# Mutating a minibinder against triosephosphate isomerase

A phenylalanine on a helix, surrounded by other aromatic rings and by charged side chains, marks the site considered here on bacterial triosephosphate isomerase, an enzyme of glycolysis. The binder was a 68-residue miniprotein. All structures and all effects on binding described here came from computation, and none was measured.

Target sequence: MRTKIVAGNWKLNNDKEESKKLIKDLKKALKRKKLKNTRVIVAPTFVNLSSSVKAAKKSKIEVVAQNMHQASNGAFTGEVSADMLKAIGVETVILGHSERRTYFNETDAALAEKVNTVLEKGMETIFCFGELLEDRKSDNHFAVVESQLKNALFHLEAKDWKSIILAYEPVWAIGTGETASPEQAQEMHAFIRGIIEKKYDKKVADDVSILYGGSVKPANAEEIFSKPDVDGGLIGGAALNVKDFTGIINAI

Starting binder: MIDIKIKAKLYTSTIDDEEYVYIFTYYEINGKGPEMYGPRIVDLKDFSEELLNKIVEEVRKAVIKKAQ

That phenylalanine is the target's F191. The starting binder had no reliably predicted position on the target. Each mutant was built on the best design so far and compared with it.

## Y20→M

Y20→M, in the binder's second strand, left computed binding about level. A flexible thioether replaced an aromatic ring and its hydroxyl, but neither version docked convincingly, so there were no dependable contacts to compare. The starting design was retained.

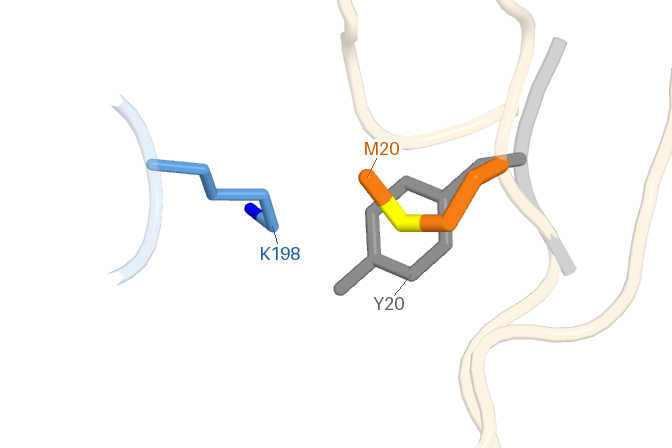
Y20→M near target K198, with the old side chain in gray, the new one in orange and the target in blue. These views use one predicted model apiece and draw its polar contacts as dashes; the text goes by what most predictions agree on, which may be fewer bonds.

## K7→E

The first-strand mutation K7→E was inferior by the score. Placement was uncertain before and after. A new negative charge may have been unwelcome at a site rich in acidic residues, although no contact could confirm this. K7 stayed.

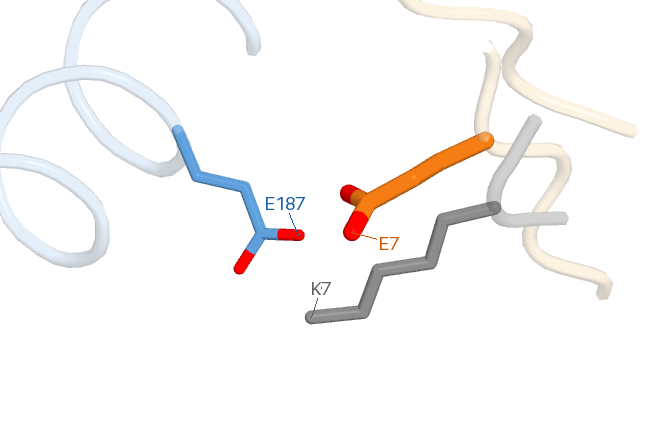
K7→E shown with target E187.

## S13→R

Computed binding also went down with S13→R, farther along the same strand. A small polar side chain became long and positively charged. With neither model reliably docked, the cause remained unclear, and serine was kept.

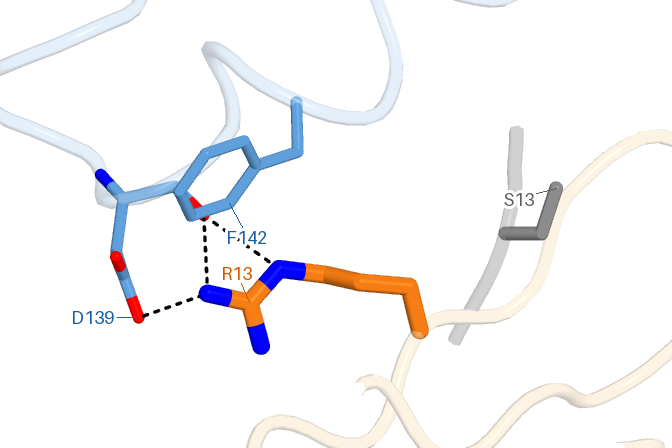
S13→R with target D139 and F142, the old binder overlaid on the new pose.

## Y22→W

Y22→W, in the second strand, was roughly equal by the score. Whereas tyrosine had given no trustworthy arrangement, tryptophan lay against the target's F191, G194 and I195. The larger ring found a hydrophobic surface, but this brought no clear advantage and the mutation was not adopted.

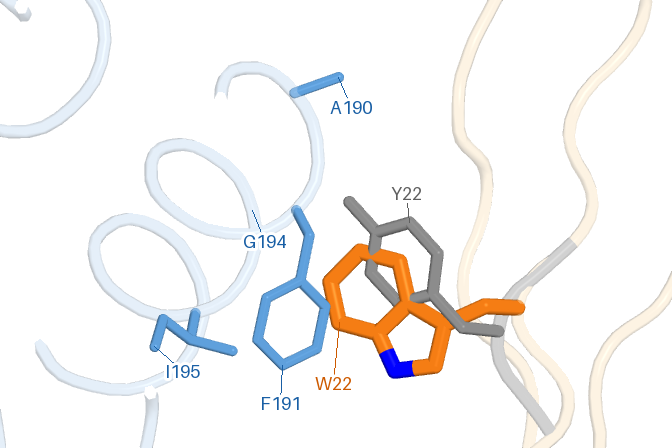
Y22→W beside target A190, F191, G194 and I195.

## Y22→L

With Y22→L at the same position, computed binding went up. The previously unplaced binder now settled with its leucine against the target's F142 and F191. A compact, branched hydrocarbon probably fitted these two rings better than a bulky aromatic did. This mutant became the best design so far.

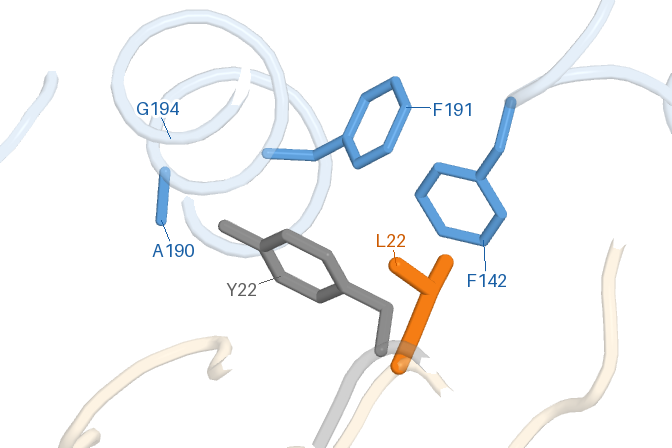
Y22→L among target F142, A190, F191 and G194.

## L22→M

L22→M proved inferior by the score. Leucine's contacts with target F142 and F191 gave way to an uncertain placement. Methionine is hydrophobic too, but unbranched and more flexible, which suggested that shape mattered here as well as greasiness. Leucine remained.

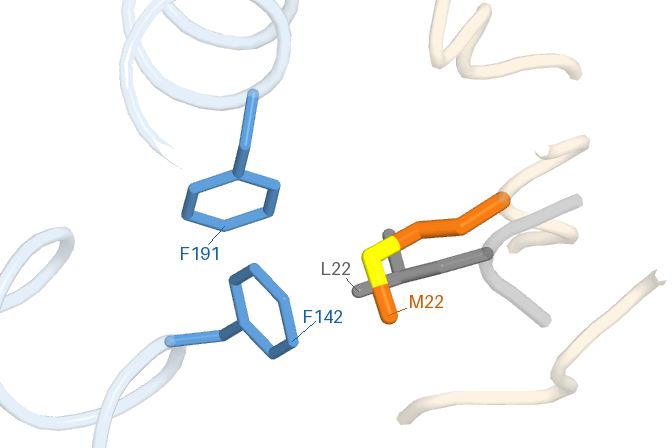
L22→M next to target F142 and F191.

## I15→K

Computed binding fell steeply with I15→K, in the loop after the binder's first strand. Isoleucine had rested against the target's E146, K150 and F154, whereas the lysine mutant could not be docked reliably. Lysine probably covered this patch poorly and brought its positive charge too close to that of K150. The mutation was discarded.

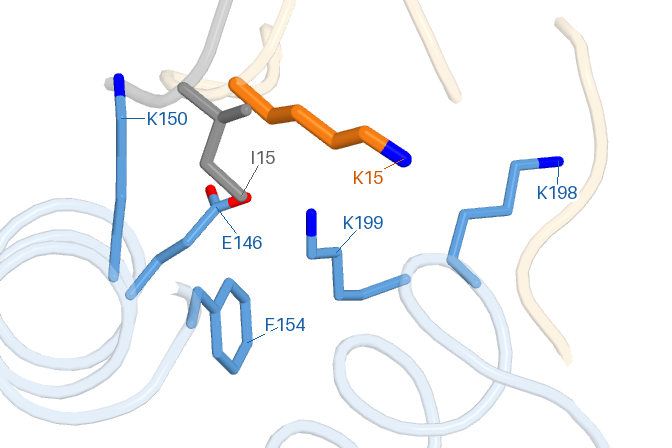
I15→K with target E146, K150, F154, K198 and K199.

## I41→L

In the third strand, I41→L sent computed binding down. Isoleucine had touched target F191, G194 and I195, and with leucine the binding geometry became uncertain. The two are isomers, but isoleucine branches nearer the backbone, which favors strands and may have suited the flat surface at G194. I41 was kept.

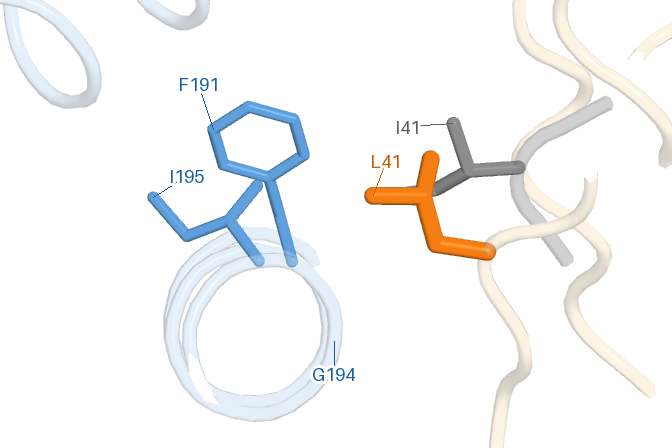
I41→L facing target F191, G194 and I195.

## Y11→G

The first-strand mutant Y11→G was far inferior by the score. Tyrosine had hydrogen-bonded to the target's E146 and leaned against both E146 and F191. Glycine left no dependable model of the complex. It removed ring and hydroxyl together and may also have loosened the strand, so these effects could not be separated. Y11 stayed.

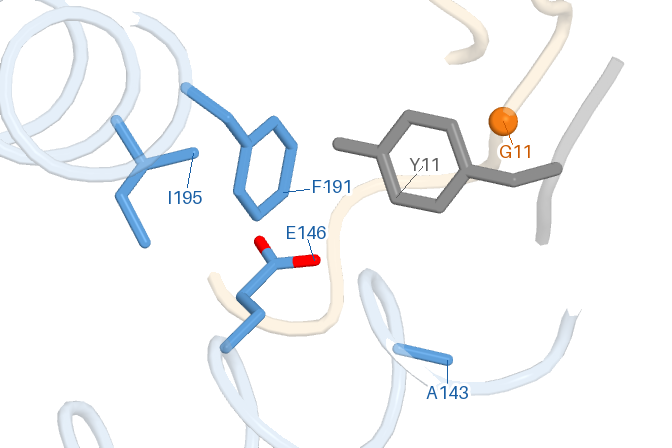
Y11→G with target A143, E146, F191 and I195.

## Y20→F

Y20→F lowered computed binding. This second-strand tyrosine had been lying against target K198, and without its hydroxyl the binder lost its well-defined placement. A polar tip may have helped beside the lysine's charge. Methionine also lacks that tip, but its neutral result had come in a binder not yet docked, with perhaps little to lose. Tyrosine was retained.

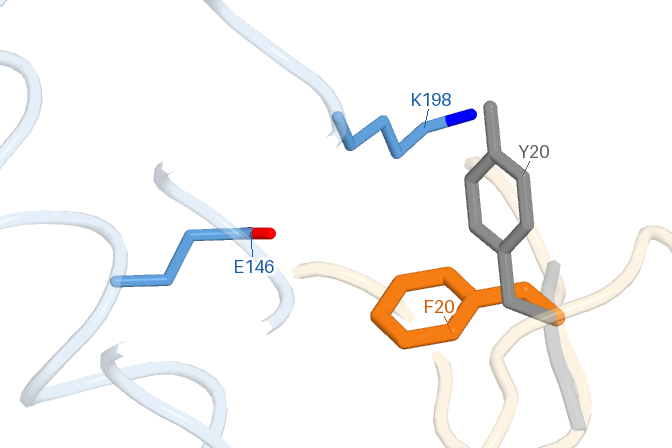
Y20→F near target E146 and K198, the mutant overlaid on the earlier design's pose.

## M36→F

M36→F, in the third strand, was superior by the score. Methionine had contacted the target's Q186 and E187; phenylalanine kept Q186 and exchanged E187 for A190. A rigid, flat ring plausibly covered the small alanine and the neighboring glutamine more effectively. The mutation joined L22 in the best design so far.

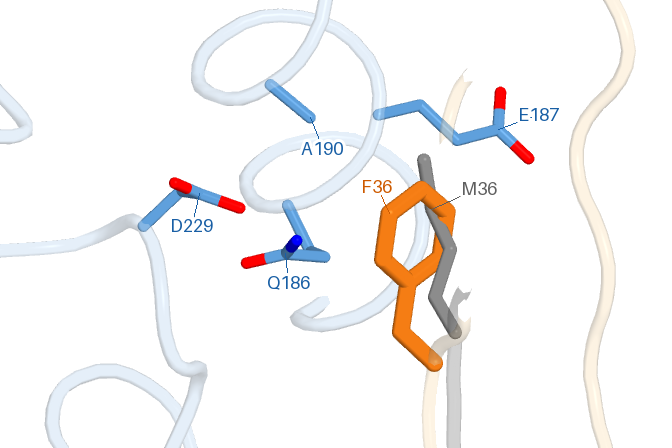
M36→F with target Q186, E187, A190 and D229.

## P39→L

Computed binding rose sharply with P39→L, also in the third strand. Proline had touched only target A190, while leucine reached F191 as well. Elsewhere, binder Y11 picked up packing against target E146, while binder K9 lost touch with target F142 and binder I41 with target F191.

Leucine's longer reach probably filled space over the hydrophobic patch. Replacing proline also restores a backbone NH, which may have steadied the strand. The mutation was carried forward with L22 and F36.

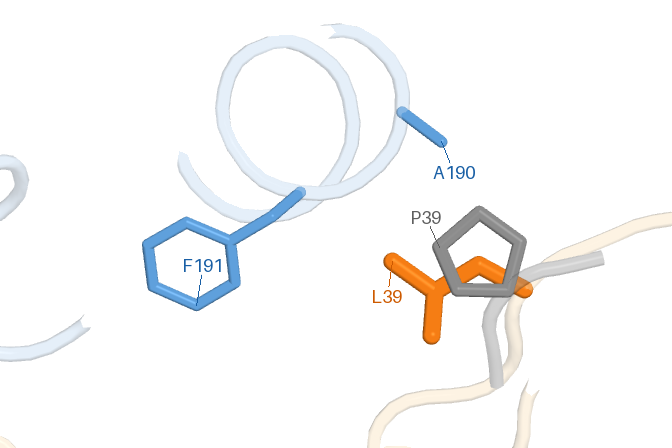
P39→L against target A190 and F191.

## L44→K

L44→K, in the loop after the third strand, was inferior by the score. Neither side chain made a lasting contact with the target, yet the binder moved. It lost the salt bridges from its K7 to target E187 and from its K9 to target D139, along with the hydrogen bond from its Y11 to target E146.

Instead, binder K9 formed a salt bridge with target E187, Y11 hydrogen-bonded to that same glutamate, and binder S13 bonded to the backbone of target A143. The contacts did not explain why a residue away from the interface caused this shift, though leucine may have supported the binder's own fold. L44 was kept.

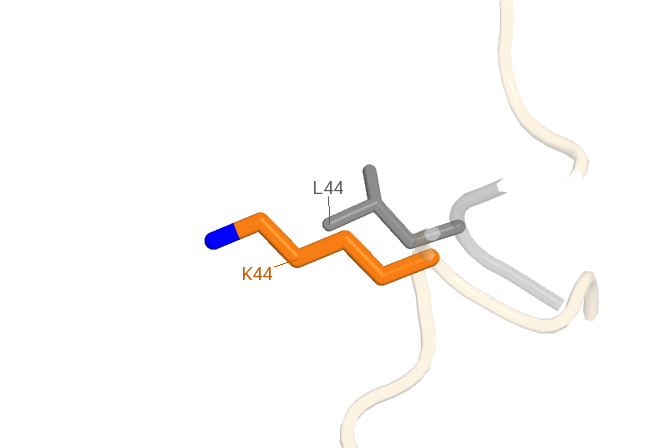
L44→K, with no target residue close enough to be drawn.

## I15→Y

Computed binding went down with the loop mutation I15→Y. Tyrosine preserved isoleucine's contacts with target K150 and F154, gave up E146, and both touched and hydrogen-bonded to target K199. Binder K9 regained target F142, but binder T14 lost its packing against target S147.

The new hydrogen bond was not enough, perhaps because the large ring displaced the loop. Together with the lysine result, this pointed to a compact nonpolar residue at position 15, and isoleucine stayed.

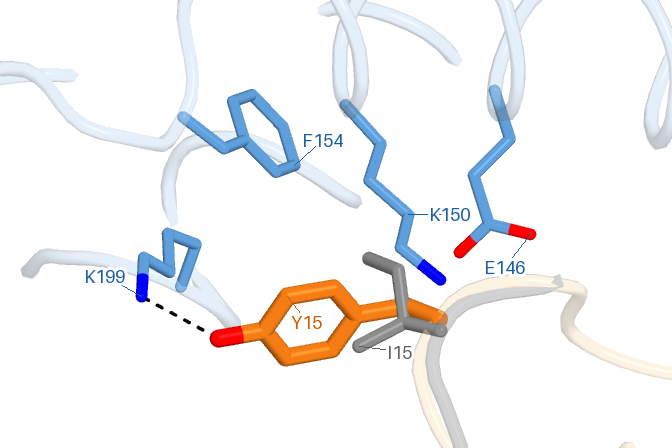
I15→Y with target E146, K150, F154 and K199.

## F36→L

The third-strand mutant F36→L was much inferior by the score. In the best design so far, the ring spanned target Q186, A190 and P228, whereas leucine reached only Q186. The binder shifted, breaking the bonds from its K7, K9 and Y11 to target E187, D139 and E146, respectively. Its K9 and Y11 turned to target E187, and its I15 met target F191.

Since both leucine and methionine fared worse than phenylalanine, a broad ring seemed necessary to hold this edge of the interface. F36 remained.

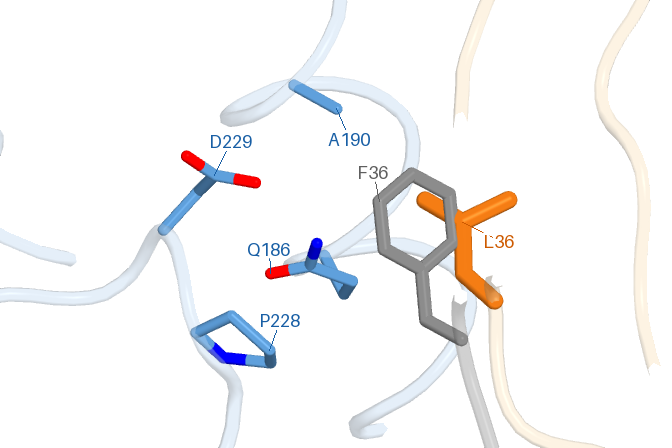
F36→L with target Q186, A190, P228 and D229.

## F24→H

F24→H, in the second strand, drove computed binding far down. Phenylalanine had lain against the target's F142 and E187, but the histidine mutant had no credible docking. Its smaller, more polar ring was probably a poor partner for F142, even with a glutamate nearby. The mutation was not kept.

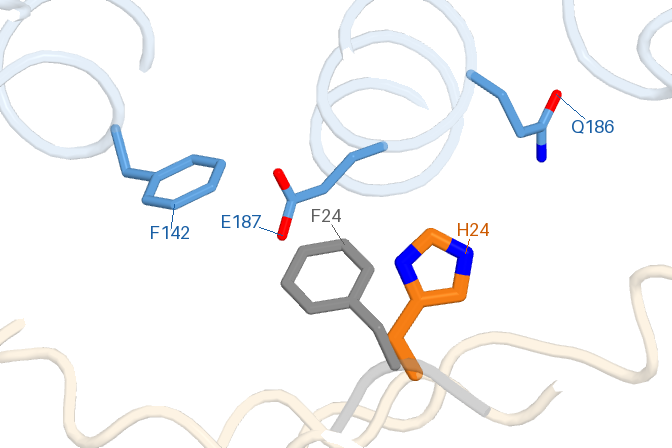
F24→H with target F142, Q186 and E187.

## The resulting design

The overall best design combined Y22→L, M36→F and P39→L. It was far superior to the start by the score, and its interface was predicted with confidence.

Final binder: MIDIKIKAKLYTSTIDDEEYVLIFTYYEINGKGPEFYGLRIVDLKDFSEELLNKIVEEVRKAVIKKAQ

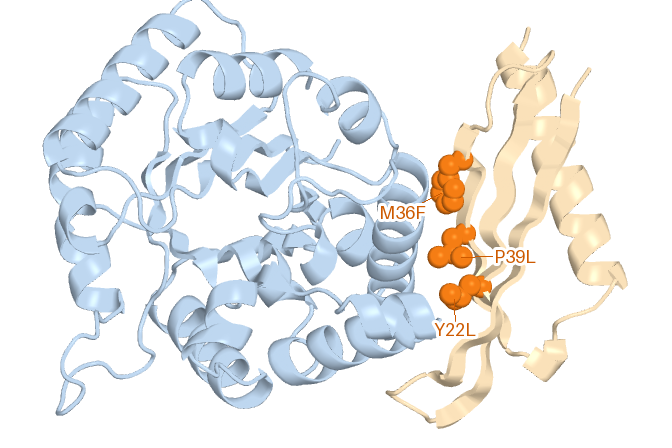
The whole final complex, with the target in pale blue, the binder in pale orange and the side chains that differ from the start as orange spheres.

## What this target wants from a binder

The predictions favored a sheet that covers the target's F142, A190 and F191 with well-fitted hydrophobic side chains. On the binder, that meant leucines at 22 and 39, phenylalanine at 24 and tyrosine at 11, which also hydrogen-bonded to target E146. Around this center, they favored phenylalanine at 36 over target Q186, A190 and P228, isoleucine at 41 over target G194, and isoleucine at 15 against target E146, K150 and F154.

Polar contacts framed the modelled interface. Binder K7 formed salt bridges with target E183 and E187, and binder K9 with target D139. Binder S13 and T14 hydrogen-bonded to target E146, binder Y20 to target K198, and binder Y26 to target E187. Of these positions, 9, 14 and 26 were never varied, so their importance was untested.

The predictions argued against an acid at binder position 7, arginine at 13, lysine or tyrosine at 15, and lysine at 44, even though that position made no steady target contact. They also disfavored stripping the side chain from 11, removing the hydroxyl from 20, making the ring at 24 polar or shrinking the one at 36. Even methionine at 22 and leucine at 41 lowered computed binding, so the preference appeared to be for particular shapes as much as for hydrophobicity.